Q: The target is Gp0.42, and this is its sequence: MISAKEARQKLRELHPSEIKCEDVMAELEHLIDLSIEDNKRRVSMKVFTDQVSHTELEVVKEKLEELGYRVKYLPKGPLSNVSMITEIEINVYF

The starting nanobody, numbered sequentially like the target, is: DVQLQASGGGSVQAGGSLRLSCVASQNIDNFYYMGWYRQVPGSQRERVALILKYTIEYAGSVEGRFTISRDNAKNSIYLQMNNLKPEDSAVYYCRAFSSPNYWGQGTQVTVSS

Computed backbone of the complex, before any changes:
């Protein structure tokens, strides 16, 4: 039986995401550097559900948690009260 | 050497609009990200807006009124400022984040009641 990590890697290969885990991680690194300069312990990044797959976000969370961050994903919608989720807010605490 | 040229400042009545421009001397894809800062005399510069590859962030005091945008073909970023208030009066600076960081010259924005 393959690991969950291996299964996610197969999903990433079969269903490529427009925005990849590596892209999200690079941007979070810049946001974390800015937060450290500001003497803060939290960053937020919004992504759109049509641009980044759920599988890529699972890998992001795994990588951040391996580095010692606490990670929370919050679903967000546009200002119109739409019931469907269009955005995810990535919150990273340290 | 990177040069950033900020322009578009001026005087406007409260409720008015202004559009700031910042033109870089090189391809802005070479920077990690860019942003707008503002400074009132006697205070430190405050971050107003950032534009990264996938993320746009605003200071809470300007969210919903200001819009940052990018035009890679013109090596430029912009700040559309709507519903301006007297407390928005400041010198506005653009910044490019790289190694090293670069600052533009300021452009004055004055909002009268």
């Amino acid at each position: 039986m393959i690991s969950a990590k291996e299964a996610r890697q197969k999903l990433r290969e079969l269903h490529p995401s427009e925005i990849k885990c590596e892209d999200v991680m690079a941007e979070l690194e810049h946001l974390i550097d800015l937060s450290i300069e500001d003497n803060k312990r939290r960053v937020s990044m919004k992504v759109f559900t049509d641009q980044v797959s759920h599988t890529e976000l699972e890998v992001v969370k795994e990588k951040l948690e391996e580095l010692g961050y606490r990670v929370k994903y919050l679903p967000k919608g546009p200002l119109s009260n739409v019931s469907m989720i269009t955005e995810i807010e990535i919150n990273v605490y340290f | 050497d990177v040069q950033l040229q900020a322009s578009g400042g001026g005087s406007v009545q409260a409720g008015g609009s202004l559009r700031l421009s910042c033109v870089a001397s090189q391809n802005i894809d070479n920077f990690y990200y860019m942003g707008w800062y503002r400074q009132v005399p006697g205070s430190q510069r405050e971050r107003v807006a950032l534009i990264l590859k996938y993320t746009i962030e605003y200071a809470g005091s300007v969210e919903g009124r200001f819009t940052i945008s990018r035009d890679n073909a013109k090596n430029s970023i912009y700040l559309q400022m709507n519903n301006l208030k007297p407390e928005d009066s400041a010198v506005y600076y653009c910044r490019a984040f790289s190694s090293p960081n670069y600052w533009g010259q300021g452009t004055q924005v004055t909002v009268s009641s």

A: All the structures and effects that follow come from prediction, and real binding may differ.

Q: What do Y32W in the binder's CDR1 and Y54Q in its CDR2 do together?

A: Predicted affinity is far lower. Tyr32 lies against target His30, and Tyr54 against target Ile19, Asp23 and Glu27. The variant has no reliable pose, so whether the bulky tryptophan or the polar glutamine is responsible remains open.

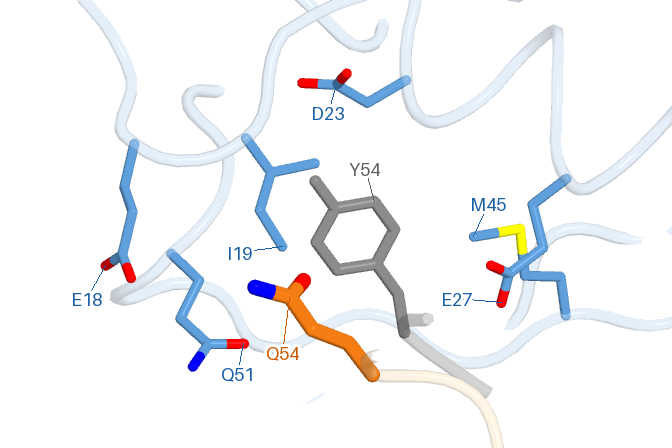
Y54Q, overlaid on the earlier pose near target Ile19, Asp23, Glu27 and Met45, with the old side chain gray, the new one orange and target residues blue. Here and below, any dashes link polar atoms that lie close in one sampled model; the text follows the consensus of the predictions, so the two can differ.

Q: And Y32D with Y54L?

A: Predicted binding is stronger. Asp32 still touches target His30, while Leu54 keeps the tyrosine's contacts and adds target Met45, a natural partner for a nonpolar side chain. Binder Arg95 also gains a salt bridge to target Glu37. Neither replacement can take the credit alone, and both enter the parent sequence.

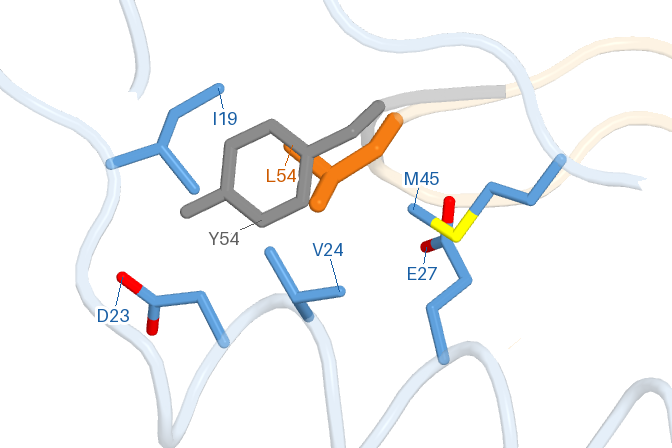
Y54L beside target Ile19, Asp23, Val24, Glu27 and Met45.

Q: What about F97G in CDR3?

A: It is predicted to be beneficial and is carried forward. Phe97 rests against target His30, whereas glycine has no lasting contact. Elsewhere, binder Thr55 reaches target Met45 and hydrogen-bonds to the backbone of target Lys46, whose side chain pairs with binder Glu63. Removing the ring may let the binder settle better against that strand.

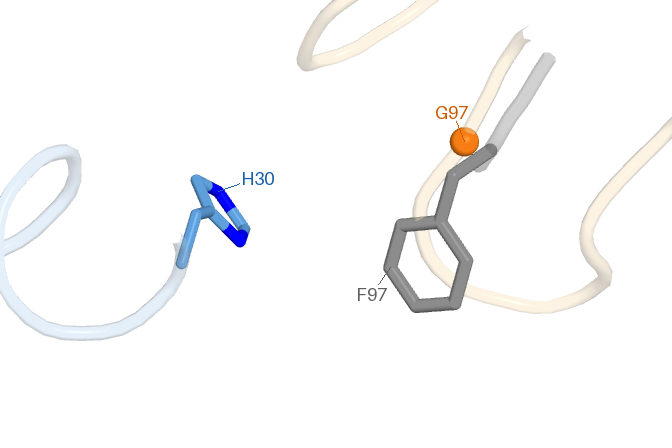
F97G next to target His30.

Q: How do L50F and K53H, both in CDR2, fare?

A: The variant is predicted to bind more weakly. Phe50 adds target Leu31 to the existing contact with target Leu34, and His53 keeps the backbone hydrogen bond to target Glu27. But the pose shifts: despite some new contacts, binder Tyr33 leaves target His30, and binder Thr55 leaves target Met45 and Lys46. The larger ring may fit poorly, though its effect is not isolated.

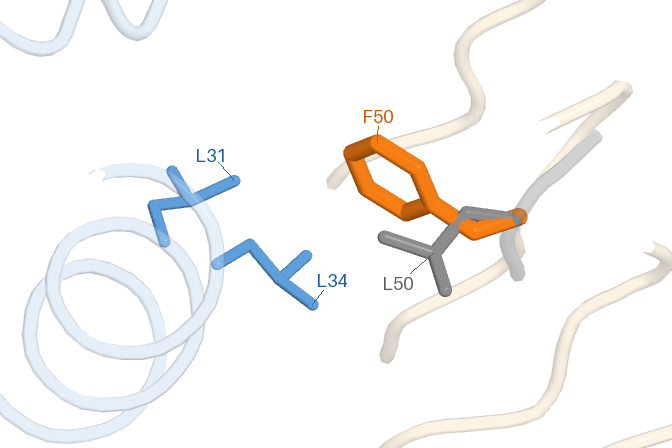
L50F near target Leu31 and Leu34, with the old binder overlaid on the new pose.

Q: What if L50F comes with L52Q, also in CDR2?

A: The predicted loss is large. Phe50 trades target Leu34 for Leu31. Leu52 lies across target Glu27 and Leu31, while glutamine hydrogen-bonds to Glu27 but gives up Leu31. The polar bonds to target Lys46 also go. A new hydrogen bond may be poor compensation for disturbing the leucine contacts, but either replacement could be responsible.

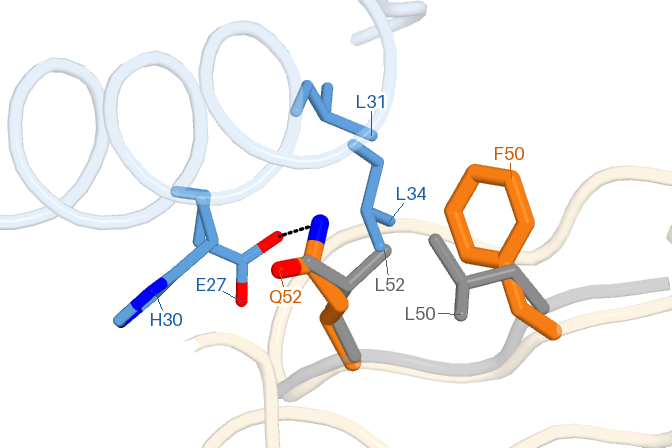
L52Q and L50F with target Glu27, His30, Leu31 and Leu34.

Q: And L52A alone?

A: Predicted affinity is lower. Alanine only grazes target Glu27 and falls short of target Leu31, and binder Thr55 and Glu63 lose their hold on the target strand. This suggests that position 52 needs nonpolar bulk to reach the helix.

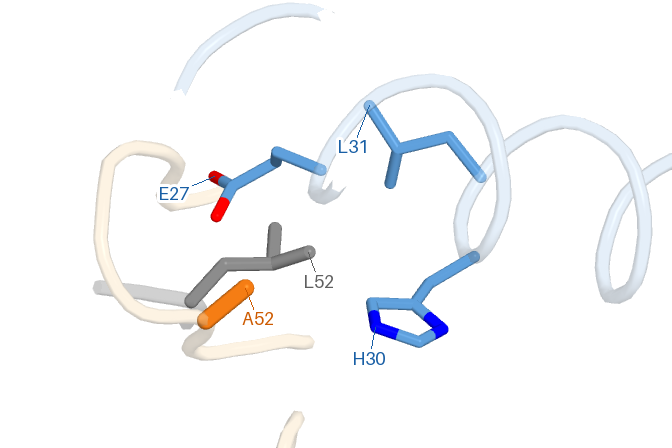
L52A facing target Glu27, His30 and Leu31.

Q: What happens with D32N and L52K?

A: The pair is predicted to be strongly deleterious, and no dependable pose emerges. Lysine might seem to suit target Glu27, but it also puts a charge where leucine meets target Leu31. That is a plausible cost, though it cannot be separated from losing the aspartate's charge beside target His30.

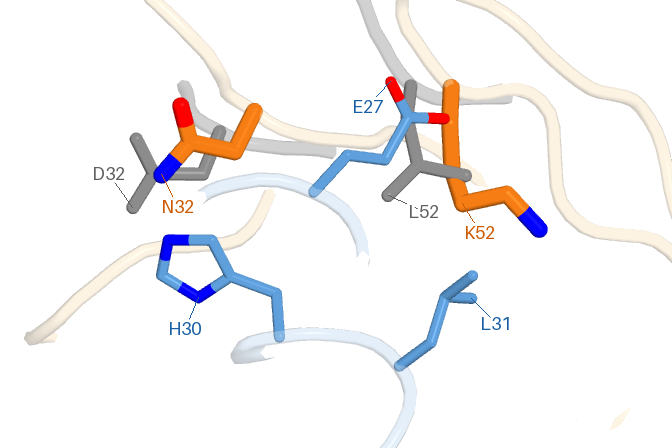
L52K and D32N near target Glu27, His30 and Leu31.

Q: How does L54F compare with the parent sequence?

A: Predicted binding is essentially unchanged, and leucine stays. The ring keeps all of leucine's contacts and adds target Val24, while binder Thr55 swaps a hydrogen bond to target Lys46 for one to Glu27. The site appears to have room for a larger nonpolar group without rewarding it.

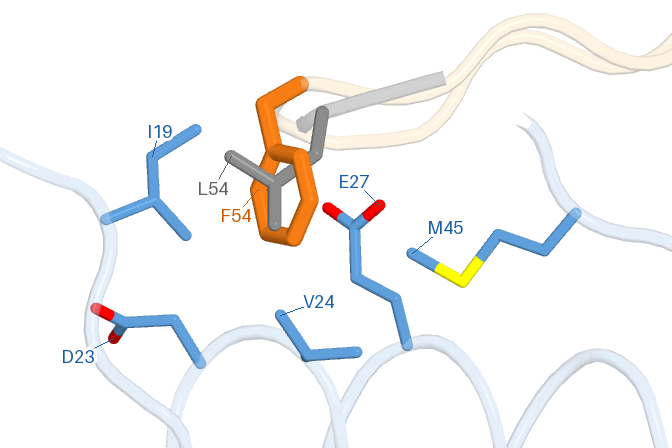
L54F among target Ile19, Asp23, Val24, Glu27 and Met45.

Q: What does D32T do?

A: It brings a predicted loss. Threonine touches target His30 as aspartate does, but its binder neighbor Tyr33 no longer meets that histidine. Branching close to the backbone may nudge CDR1 out of place.

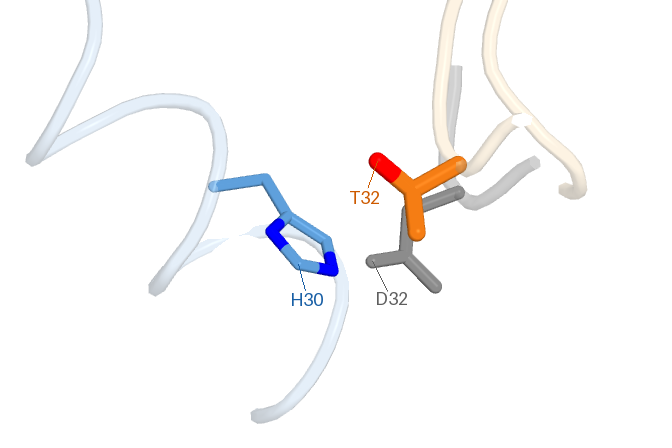
D32T beside target His30.

Q: And S98T in CDR3?

A: Predicted binding is weaker. Serine only brushes target His30, and threonine makes no persistent contact. So small a difference in contacts does not explain the result.

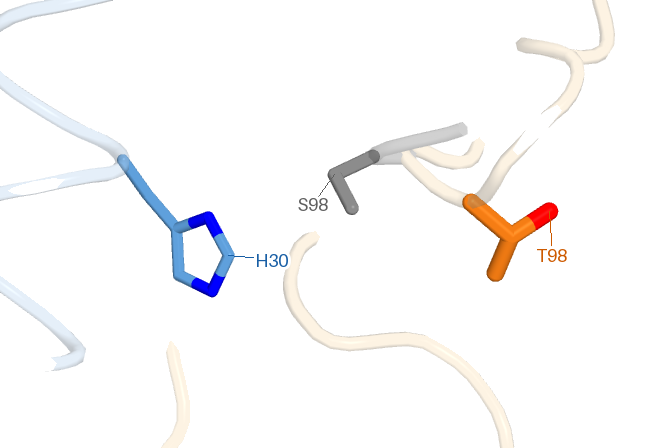
S98T near target His30.

Q: What is the effect of L52E?

A: The variant is predicted to bind far more weakly. Glutamate touches target His30 instead of Leu31 and puts its negative charge close to target Glu27. Binder Thr55 and Glu63 also let go of the target strand. Repulsion probably compounds the loss of nonpolar contact, which would explain why it does worse than alanine.

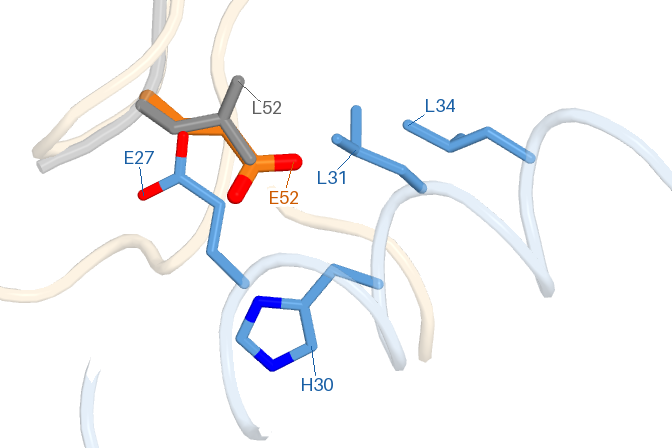
L52E with target Glu27, His30, Leu31 and Leu34.

Q: What about D32S?

A: It is predicted to be neutral, so Asp32 remains. Serine stays against target His30 and adds a hydrogen bond to it, while binder Thr55 and Glu63 lose their bonds to target Lys46. Position 32 seems not to need a negative charge, and serine may do better than threonine because it is unbranched.

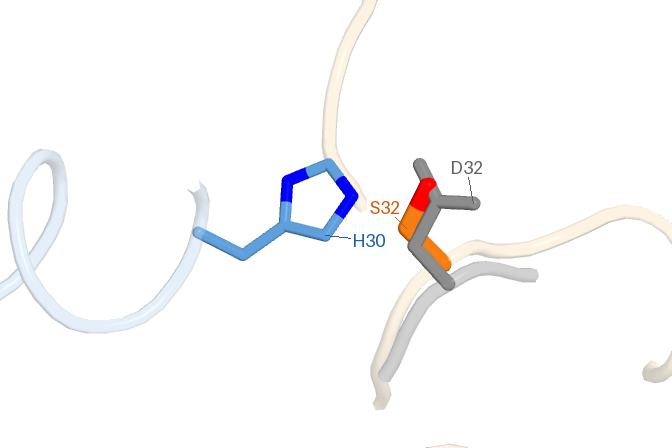
D32S next to target His30.

Q: How does R95S in CDR3 turn out?

A: Predicted affinity is much lower, and the binder cannot be placed reliably. Arg95 forms a salt bridge with target Glu37, which a short, uncharged serine cannot reproduce. That pairing is probably an important anchor, although the arginine could also support the loop's shape.

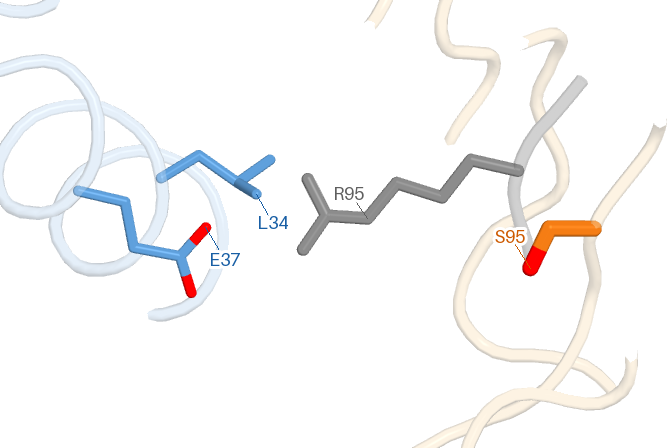
R95S near target Leu34 and Glu37.

Q: And L54I?

A: Predicted affinity is about the same, and the parent sequence keeps leucine. Isoleucine meets the same target residues, Ile19, Asp23, Glu27 and Met45, and preserves the backbone hydrogen bond to Glu27. The exact shape of this nonpolar side chain seems to matter little.

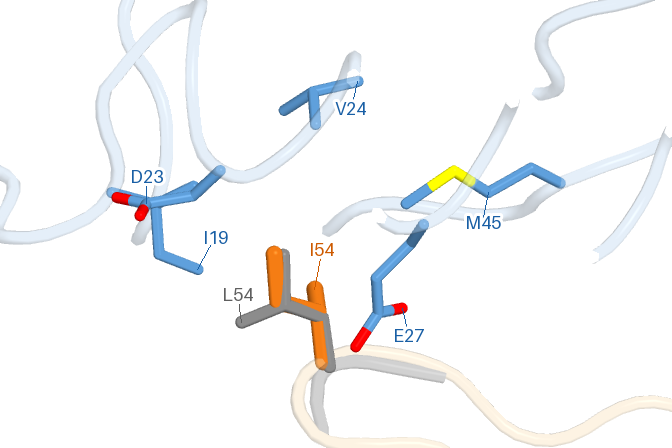
L54I beside target Ile19, Asp23, Val24, Glu27 and Met45.

Q: What does T55G in CDR2 do?

A: It gives a predicted gain and joins the parent sequence. Glycine keeps the backbone hydrogen bond to target Glu27 but gives up threonine's contacts with target Met45 and Lys46, and binder Leu54 also leaves Met45. Meanwhile, the binder's framework Arg47 comes to lie against target Leu34, hydrogen-bonding to its backbone and to target Ser35. A smaller, more flexible residue may let the binder sit closer along the helix.

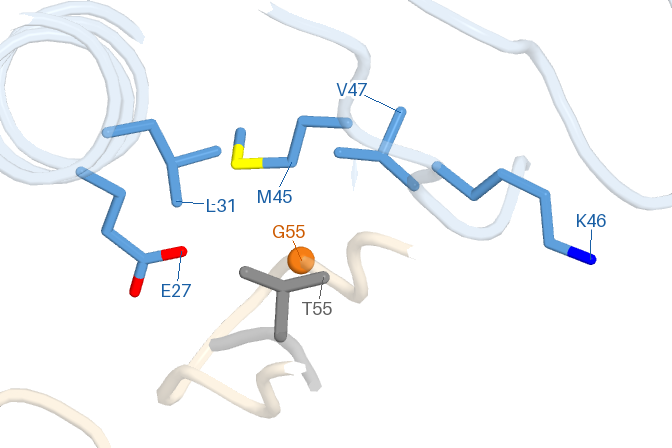
T55G with target Glu27, Leu31, Met45, Lys46 and Val47.

Q: What about Y33L in CDR1?

A: The replacement is predicted to be deleterious. Tyrosine lies against target His30 and Leu34, which leucine hardly reaches. Binder Arg95 and Glu63 lose their salt bridges, and binder Arg47 loses its hydrogen bond to the target backbone. The broad ring probably helps position the rest of the interface.

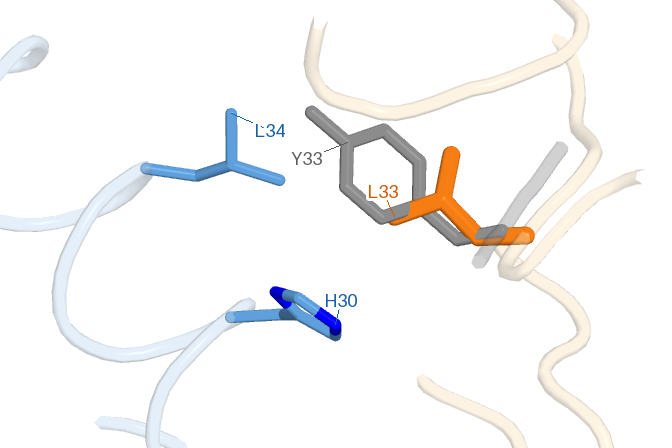
Y33L facing target His30 and Leu34.

Q: And E57R in CDR2 with S98D?

A: Predicted binding is much weaker. Glu57 touches target Leu31 and Ser44; arginine keeps Leu31 and hydrogen-bonds to the backbone of Ser44. Asp98, replacing a serine that skims target His30, brings a like charge near target Asp33. Binder Ile56 and Glu63 lose their bonds to target Lys46, and binder Arg47 its bond to target Ser35. Repulsion and a disturbed strand contact could both contribute, and neither replacement is isolated.

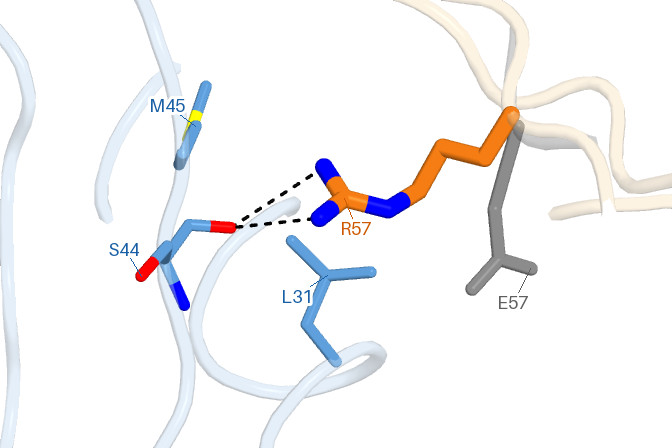
E57R near target Leu31, Ser44 and Met45, with the old binder overlaid on the new pose.

Q: Which design is best overall?

A: The one carrying Y32D, Y54L, T55G and F97G. Its predicted affinity is far higher than the starting nanobody's, and its interface is modelled with confidence.

Its sequence is: DVQLQASGGGSVQAGGSLRLSCVASQNIDNFDYMGWYRQVPGSQRERVALILKLGIEYAGSVEGRFTISRDNAKNSIYLQMNNLKPEDSAVYYCRAGSSPNYWGQGTQVTVSS

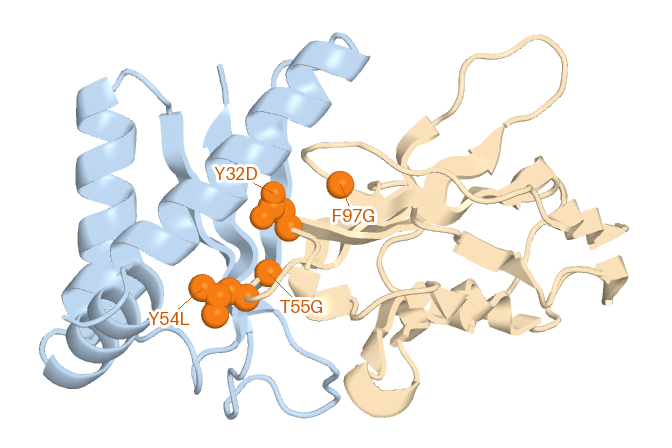
The final complex, with the target pale blue, the binder pale orange and side chains that differ from the start as orange spheres.

Q: What does this target want from a binder?

A: The predictions favor nonpolar and aromatic cover for the target helix: binder Leu52 at Glu27 and Leu31, binder Leu50 at Leu34, and binder Tyr33 at His30 and Leu34. Binder position 54 accepts leucine, isoleucine or phenylalanine, and the backbone of binder residues 53 to 55 hydrogen-bonds to target Glu27.

They also favor positive charge facing the helix's acidic end, where binder Arg95 pairs with target Glu37 and binder Arg47 with target Asp38, though Arg47 itself is never varied. On the adjoining strand, target Lys46 makes a backbone hydrogen bond with binder Ile56 and a salt bridge with binder Glu63, a bridge that may be dispensable.

Small residues do well at several binder positions: glycine at 55 and 97, aspartate or serine at 32, and serine at 98. The predictions disfavor shrinking Tyr33, Leu52 or Arg95, placing an acid at 52, and threonine at 32 or 98. Phenylalanine at 50, glutamine or lysine at 52 and aspartate at 98 are also suspect, though seen only alongside other replacements.